# Mutational analysis of a nanobody designed against a DUF3408 protein

The target was a DUF3408 domain-containing protein from Bacteroidales, or possibly one domain of it: MSANVCREYPTPKRISAKIRRGTLEAYKQAFLVPAKLTDRRAVYLSRETQERADFVVRRLGDRDANLSSFVEHIVRAHLEDYAEEIEEWRNL

The starting binder was a nanobody (VHH) of 120 residues: QGQLVESGGGLVQPGGSLRLSCADAGDNFPFSLMAWYRQAPGKERELVARIGFLGGIYYADFVKGRFTISRDNAKSTLYLQMNSLKPEDTAMYYCARGDLNSPPGEYDYWGQGTRVTVSA

Computed backbone of the complex, before any changes:
């Protein structure tokens, strides 16, 4: 068994419950808030991906959260995280 | 307004090290876009390093592996570990924070800066 390929997260013993609840709240405020989408264009996810995402929305989201907003926030976050690299890669 | 407070700047010899800190009193720190920028006298402000909403890290080319950006979500603090400092690193260093729901490519808050001087 190789520990290098294990996707185990650190145990909670080193991270207090207060910190974990604060991280959950930050997650909700970033990804599970409503977004008003204008000029919308359809995109498609596989059934399995949709079901997994919808589970997160139903489990953690407030009544105004929805799948479209959740996906919008995730894609937006990814694009911002890699904005500089994408520009550099475009010029390779 | 000024929710970000930088510290850790100072005078250092070439080859030396400094660790900059940026304390963020705002909410929802773990999933914010955070960056270090610098501005030398008479020059434009330039990106040094950025850590993204999902943890993606970018370094400007001039960093060449000398600096490391990190954040500690428990302390709501962004860091820049600067090693092998050169005189051309002399500048005012600013931290900046952007929120996911703000316009793309914009930072919502900027700190007041901490001065770094690298001189023989």
């Amino acid at each position: 068994m190789s520990a290098n390929v294990c996707r185990e997260y650190p145990t909670p013993k080193r991270i207090s419950a207060k910190i974990r609840r604060g991280t959950l709240e930050a997650y909700k405020q970033a990804f599970l808030v409503p977004a008003k989408l204008t000029d919308r264009r359809a995109v498609y996810l596989s059934r399995e991906t949709q079901e997994r995402a919808d589970f997160v929305v139903r489990r953690l989201g407030d009544r105004d959260a929805n799948l479209s907003s959740f996906v919008e926030h995730i894609v937006r976050a990814h694009l911002e995280d890699y904005a500089e690299e994408i520009e550099e890669w475009r010029n390779l | 307004q000024g929710q970000l407070v930088e510290s850790g700047g100072g005078l250092v010899q070439p080859g030396g090290s400094l660790r900059l800190s940026c304390a963020d009193a705002g909410d929802n720190f773990p999933f914010s876009l955070m960056a270090w920028y610098r501005q030398a006298p008479g020059k434009e402000r330039e990106l040094v390093a950025r850590i993204g909403f999902l943890g993606g890290i970018y370094y400007a080319d001039f960093v060449k592996g000398r600096f490391t950006i990190s954040r500690d979500n428990a302390k709501s603090t962004l860091y820049l570990q600067m090693n092998s400092l050169k005189p051309e690193d002399t500048a005012m260093y600013y931290c900046a924070r952007g929120d996911l729901n703000s316009p793309p490519g914009e930072y919502d808050y900027w700190g007041q800066g901490t001065r770094v001087t690298v001189s023989a």

The site was mostly helical. Target residues from Ile19 to Val33 offered a partly nonpolar surface around Phe31, while a second stretch ran from His73, Arg76 and Ala77 into an acidic strip of Glu80, Asp81, Glu84 and Glu85. Of the nanobody's binding loops, CDR1 faced the first stretch, CDR2 lay mainly along the acidic strip, and CDR3 reached both stretches.

All structures and effects described here were computed, and none was confirmed by experiment. Each variant was built on the incumbent, the best design up to that point, and compared with it. Numbering is sequential along each chain rather than by an antibody scheme, and residues belong to the binder unless assigned to the target.

## p.Ile57Pro

Proline replaced Ile57, a CDR2 residue that only grazed target Glu85. The variant ranked far worse and was discarded. It had no reliable binding pose. Proline restricts the backbone and may have disturbed the loop in this sequence context, since so faint a contact hardly explained the loss.

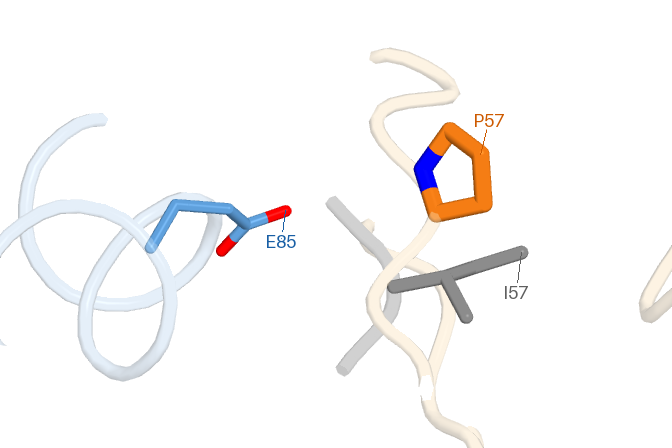
The p.Ile57Pro mutation near target Glu85, with the old side chain in gray, the new one in orange and the target in blue. Here and below, any dashes link polar atoms that lie close in one sampled model; only those that persist from model to model count as bonds in the text.

## p.Gly98Arg + p.Asn101Gln + p.Pro103Glu

Three CDR3 positions changed together. Asn101 had hydrogen-bonded to target His73, whereas Gly98 and Pro103 had no consistent partner. The combination was predicted to impair binding severely, so the starting design stayed. The complex could not be modelled with confidence, and the loss could not be assigned to any one mutation.

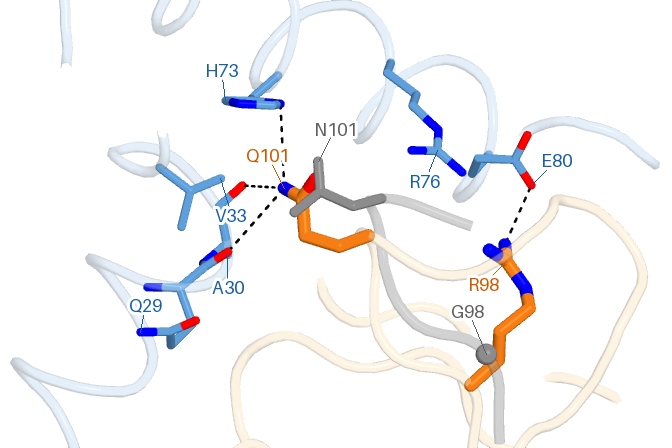
The p.Asn101Gln and p.Gly98Arg mutations with target Ala30, Val33, His73, Arg76 and Glu80.

## p.Phe53Asn + p.Leu100Phe

Phe53 in CDR2 had rested on target Ala77 and Glu80, with a backbone hydrogen bond to target Asp81. Leu100 in CDR3 had nestled among target Phe31, His73, Arg76 and Ala77. Predicted affinity was much lower with both replaced, and the pair was dropped. No dependable pose emerged. Asparagine may have supplied too little nonpolar surface, or phenylalanine too much bulk.

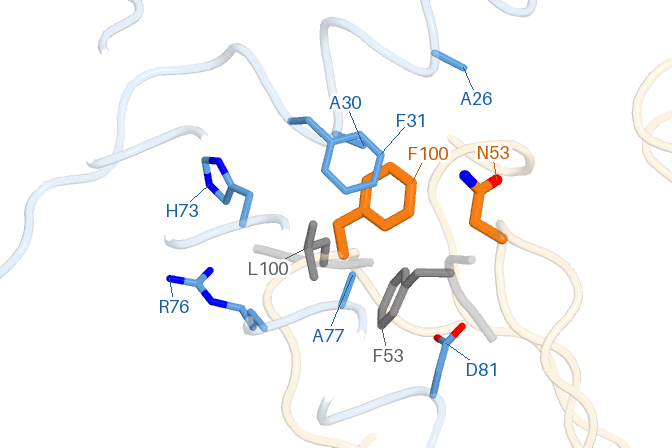
The p.Leu100Phe and p.Phe53Asn mutations, overlaid on the earlier pose, with target Phe31, His73, Arg76, Ala77 and Asp81.

## p.Phe31Leu + p.Pro104Ser

The binder's Phe31, in CDR1, had lain against target Thr23, Ala26, Tyr27 and Phe31, while Pro104 in CDR3 skimmed target Glu80. This variant was far inferior by the score and was rejected. Its position on the target was uncertain. Leucine is hydrophobic but lacks a flat ring, which plausibly mattered beside two target aromatics, although the serine could also have contributed.

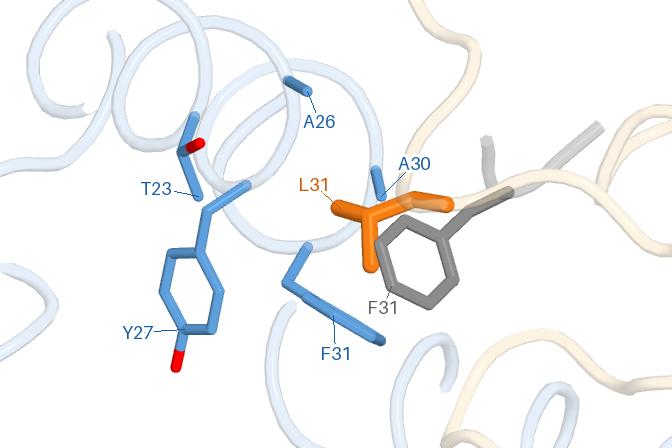
The p.Phe31Leu mutation among target Thr23, Ala26, Tyr27, Ala30 and Phe31.

## p.Phe29Ile + p.Pro30Ala + p.Asn101Gln

Two CDR1 mutations accompanied a longer amide at position 101. Phe29 had made no stable target contact, Pro30 had leaned on target Ala26, and Asn101 had bonded to target His73. The variant was predicted to bind more tightly and became the incumbent.

Gln101 hydrogen-bonded to the backbone of target Ala30 and packed against target Val33 and His73. Ile29 stayed out of contact, and the binder's Ala30 only brushed target Thr23 and Ala26. Nearby, Leu100 gained packing with target Ala30, while Asn28 lost that with target Gln29. Glutamine's extra reach probably helped by bridging the two stretches of the site, but its effect was not isolated.

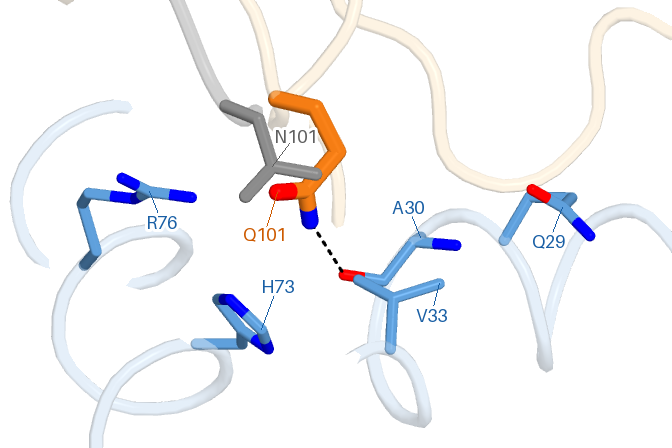
The p.Asn101Gln mutation with target Gln29, Ala30, Val33, His73 and Arg76.

## p.Leu100Glu

Glutamate replaced the leucine that now sat among target Ala30, Phe31, His73, Arg76 and Ala77. This single mutation was predicted to impair binding greatly and was not kept. No credible pose remained. Despite the nearby target arginine, the likely cause was the cost of stripping water from a carboxylate in a largely nonpolar patch.

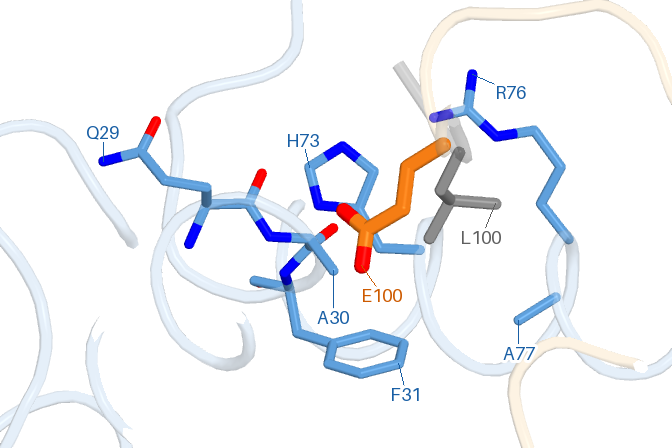
The p.Leu100Glu mutation, overlaid on the earlier pose, with target Ala30, Phe31, His73, Arg76 and Ala77.

## p.Asn28Ile + p.Pro103Asp

Asn28 in CDR1 had touched target Ala26, and Pro103 in CDR3 had no regular contact. Replacing them left predicted affinity about the same, and the incumbent stood. Ile28 lay against target Gly22 instead, while Asp103 found no partner. One peripheral contact had apparently been traded for another of similar value.

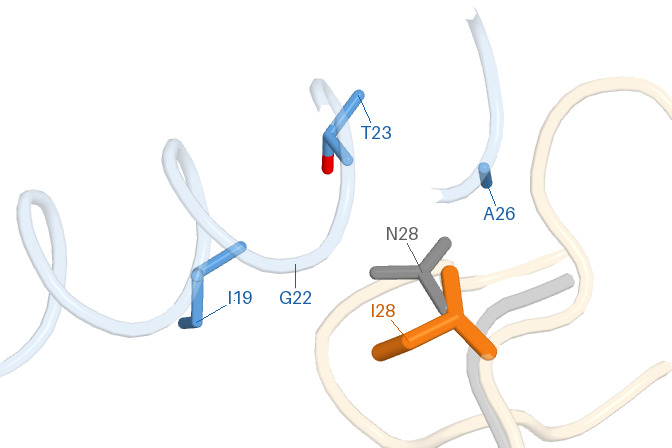
The p.Asn28Ile mutation beside target Ile19, Gly22, Thr23 and Ala26.

## p.Phe31Leu + p.Gln101Ser + p.Pro104Ser

These mutations removed the binder's Phe31 ring from beside target Tyr27 and Phe31, shortened the Gln101 that spanned target Ala30, Val33 and His73, and replaced the proline near target Glu80. The variant ranked far worse and was set aside. It could not be placed reliably. The result echoed the earlier variant with the same mutations at 31 and 104, again suggesting a need for the ring without proving it.

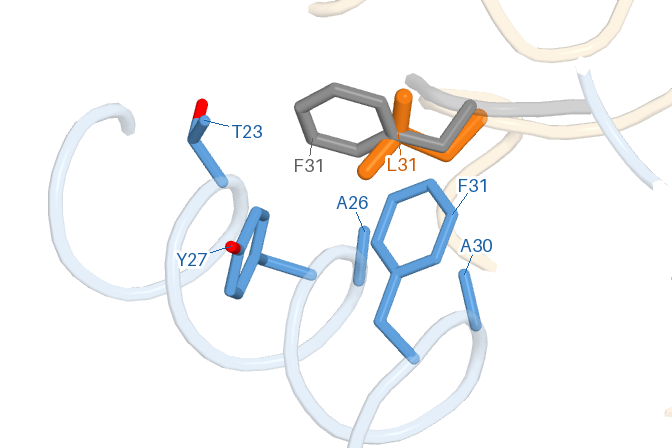
The p.Phe31Leu mutation with target Thr23, Ala26, Tyr27, Ala30 and Phe31.

## p.Gly98Arg

Arginine was introduced alone at Gly98, which had no lasting contact with the target. The variant was superior by the score and took over as incumbent.

Arg98 formed a salt bridge with target Glu80, although it also approached the positive charge of target Arg76. Arg50 lost its salt bridge to target Glu85, Gln101 its packing with target His73, and Gly105 its backbone bond to target Glu80. The new ion pair presumably outweighed these costs. The mutation had earlier been part of a poorly ranked combination, which had therefore been no guide to its effect here.

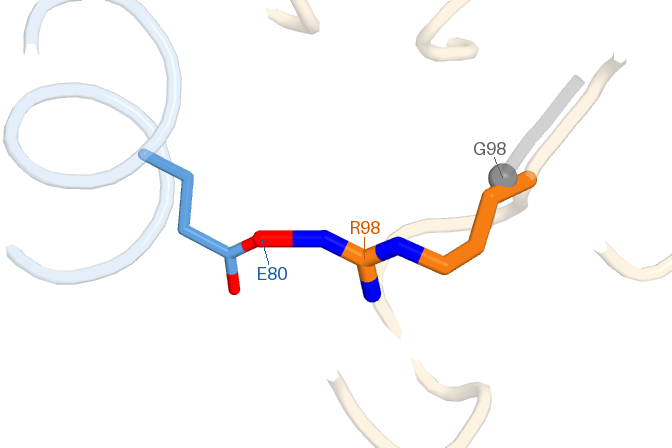
The p.Gly98Arg mutation with target Glu80.

## p.Phe31Ser + p.Ile57Ser + p.Gln101Leu

One residue changed in each loop. The binder's Phe31 had covered the patch around target Tyr27, Ile57 had grazed target Glu85, and Gln101 had hydrogen-bonded to target Ala30 and His73. The variant was predicted to bind much more weakly and was abandoned. It yielded no trustworthy pose. Losing the aromatic packing or the amide's hydrogen bonds could each have been responsible.

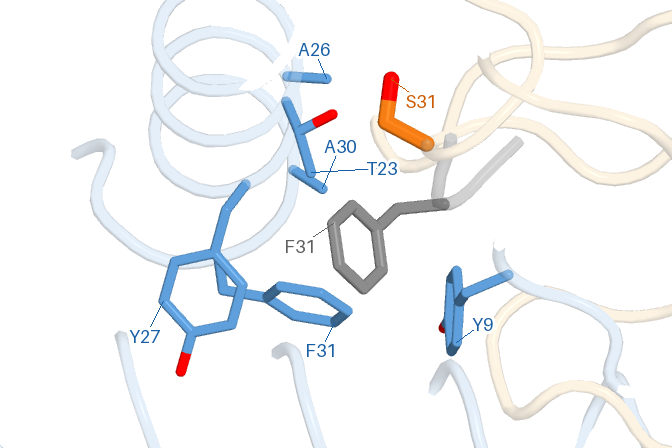
The p.Phe31Ser mutation, overlaid on the earlier pose, with target Thr23, Ala26, Tyr27 and Phe31.

## p.Gln101Arg

Arginine replaced the glutamine that bonded to target Ala30 and His73 and rested on target Val33. Predicted affinity was lower, so glutamine stayed. Arg101 made only glancing contact with target Gln29, although Arg50 recovered its salt bridge to target Glu85. The longer, charged side chain seemed unable to occupy the amide's niche.

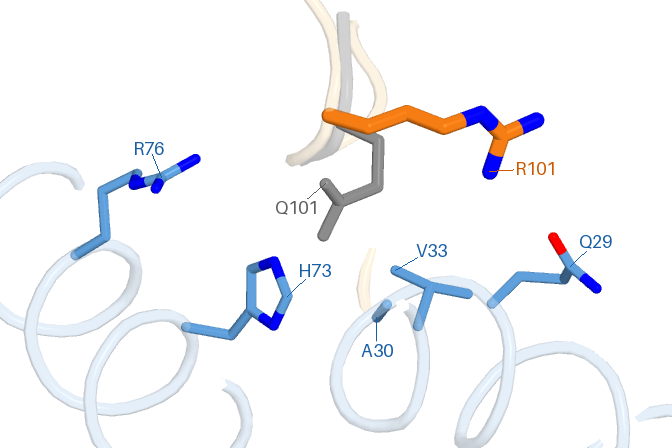
The p.Gln101Arg mutation with target Gln29, Ala30, Val33, His73 and Arg76.

## p.Gly52Arg + p.Phe53Ile + p.Leu100Asp

Gly52 had scarcely reached target Asp81, Phe53 had lain on target Ala77 and Glu80, and Leu100 had filled the patch around target Phe31. The variant ranked far below the incumbent, which was retained.

The binder shifted on the target. Arg52 formed a salt bridge with target Glu85 and Ile53 kept the old contacts, but Asp100 left the nonpolar patch, and Gly55 and Gly56 lost their backbone bonds to target Asp81. As with glutamate, an acid at position 100 was a likely cause, and new polar contacts elsewhere evidently did not compensate.

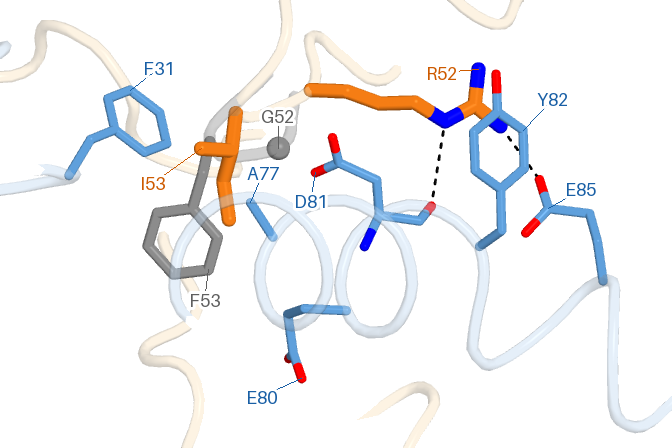
The p.Phe53Ile and p.Gly52Arg mutations with target Ala77, Glu80, Asp81, Tyr82 and Glu85.

## p.Gly56Lys + p.Pro103Glu

Gly56 in CDR2 had offered only a backbone hydrogen bond to target Asp81, and Pro103 still lacked a partner. The pair was predicted to improve binding, and both mutations were carried forward.

Lys56 preserved the backbone bond, lay along target Asp81, Tyr82 and Glu85, and formed a salt bridge with that glutamate. Arg50 lost its bond to the backbone of target Asp81, and Tyr58 its contacts with target Glu85 and Glu88. Because Glu103 made no steady contact, the lysine's fit to the acidic strip was the likelier source of the gain, though it was not tested alone.

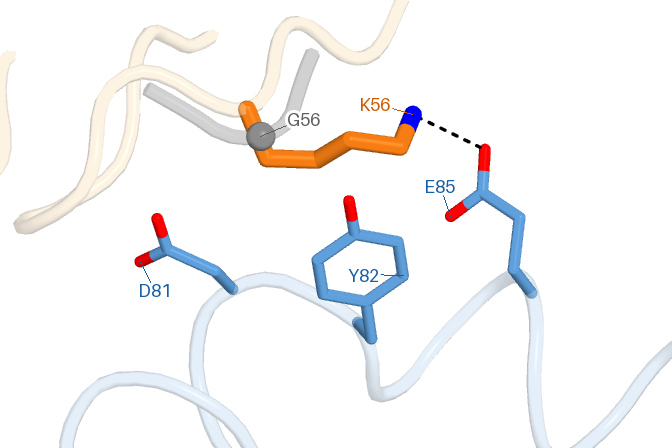
The p.Gly56Lys mutation with target Asp81, Tyr82 and Glu85.

## p.Gly52Phe + p.Gly55Phe

Phenylalanine replaced two CDR2 glycines beside target Asp81, which Gly52 had lightly touched and Gly55 had bonded through its backbone. Predicted affinity was much lower, and neither was adopted. Phe52 packed against that aspartate, but position 55 lost its hydrogen bond and Tyr58 came away from target Glu84. Two bulky rings probably distorted a turn suited to small, flexible residues.

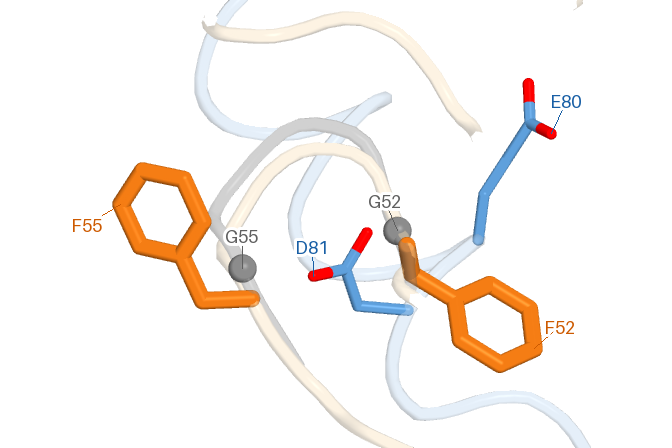
The p.Gly55Phe and p.Gly52Phe mutations with target Glu80 and Asp81.

## p.Ala30Val + p.Gln101Thr

The binder's Ala30 had brushed target Thr23 and Ala26, while Gln101 had engaged target Ala30, Val33 and His73. The variant was inferior by the score, leaving the incumbent in place. Val30 remained just as marginal. Thr101 made only faint contacts without either hydrogen bond, and Leu100 lost its packing with target Ala30. Threonine was probably too short to bridge the site, although valine could not be excluded as a cause.

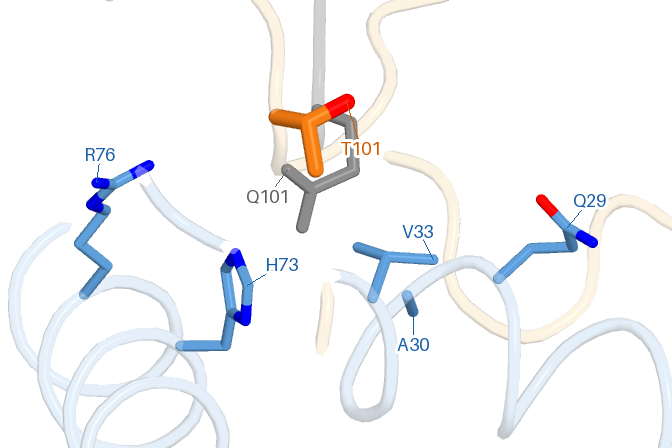
The p.Gln101Thr mutation with target Gln29, Ala30, Val33, His73 and Arg76.

## p.Ile57Pro

Proline again replaced Ile57, which by now had no persistent target contact. The variant ranked about level with the incumbent and did not displace it. Pro57 grazed target Glu85, and Leu54 gained packing with target Asp81, while Gly55 and Lys56 lost their backbone bonds to it. The contacts did not explain the contrast with the starting design, but the mutations acquired since may have made a local disturbance tolerable.

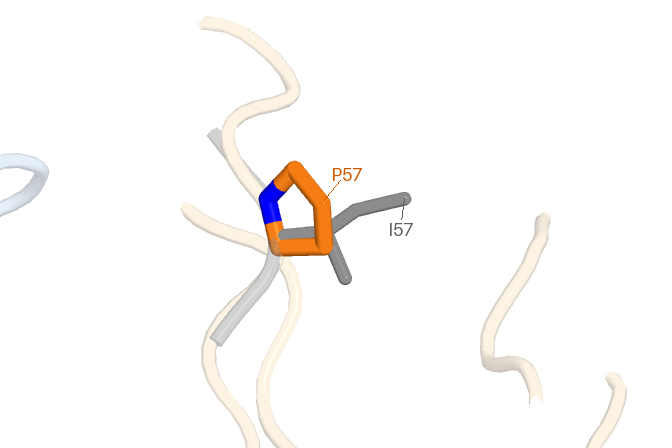
The p.Ile57Pro mutation, with no target residue near enough to be drawn.

## p.Gln101Tyr

Tyrosine replaced Gln101, which had packed against target Val33 and bonded to target Ala30 and His73. The variant was predicted to bind far more weakly and was rejected. Tyr101 retained both hydrogen bonds but left target Val33, and Leu100 lost its packing with target Ala30 and Phe31. The ring appeared to dislodge its neighbour, suggesting that hydrogen bonds here helped only if the side chain also fitted.

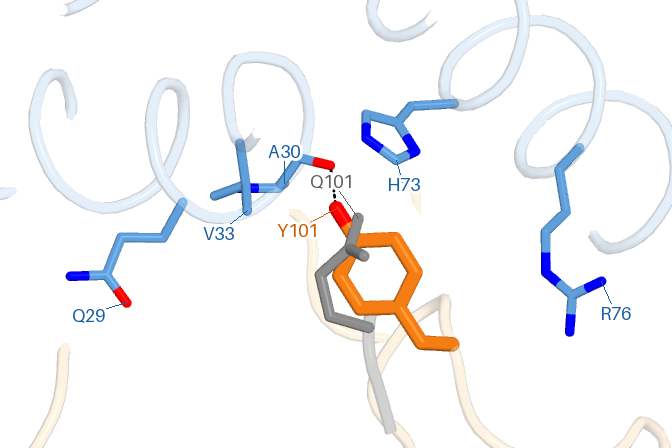
The p.Gln101Tyr mutation with target Gln29, Ala30, Val33, His73 and Arg76.

## The final design

The best design carried p.Phe29Ile + p.Pro30Ala + p.Gly56Lys + p.Gly98Arg + p.Asn101Gln + p.Pro103Glu: QGQLVESGGGLVQPGGSLRLSCADAGDNIAFSLMAWYRQAPGKERELVARIGFLGKIYYADFVKGRFTISRDNAKSTLYLQMNSLKPEDTAMYYCARRDLQSEPGEYDYWGQGTRVTVSA

It ranked far better than the start, and its interface was predicted with confidence. Notably, it contained all of p.Gly98Arg + p.Asn101Gln + p.Pro103Glu, which had ranked far worse on the starting sequence, so their predicted effect depended on the rest of the binder.

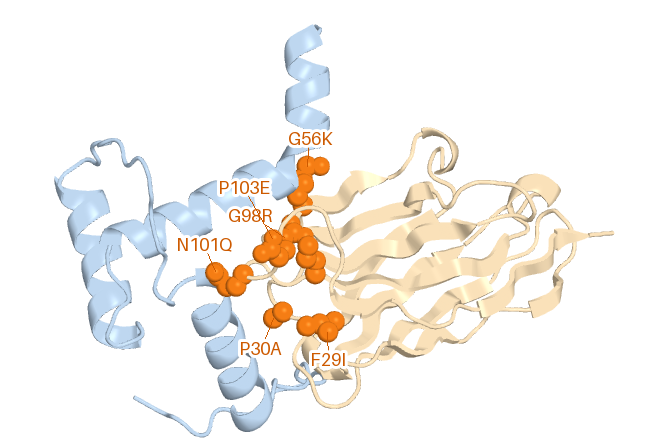
The final complex, with the target in pale blue, the binder in pale orange and the side chains that differ from the start as orange spheres.

## What the predictions favored

The predictions favored nonpolar packing around target Phe31, supplied by an aromatic ring at binder position 31 and by Leu100, with Phe53 and the unmutated Leu54 alongside at target Ala77. Every variant that replaced the binder's Phe31, Phe53 or Leu100 ranked far worse, although only position 100 was changed alone. At position 101 they favored glutamine, a neutral amide apparently long enough to link target Ala30 and His73 yet slim enough to leave Leu100 seated.

Along the acidic strip they favored positive side chains, with Arg98, Arg50 and Lys56 paired to target Glu80, Glu84 and Glu85 respectively, while the backbone of residues 53 to 56 held target Asp81. Positions 28 and 103 appeared more tolerant. The changes to avoid, by these predictions, were an acid at 100, loss of the ring at 31, arginine, tyrosine or probably a short side chain at 101, and paired bulky residues at glycines 52 and 55.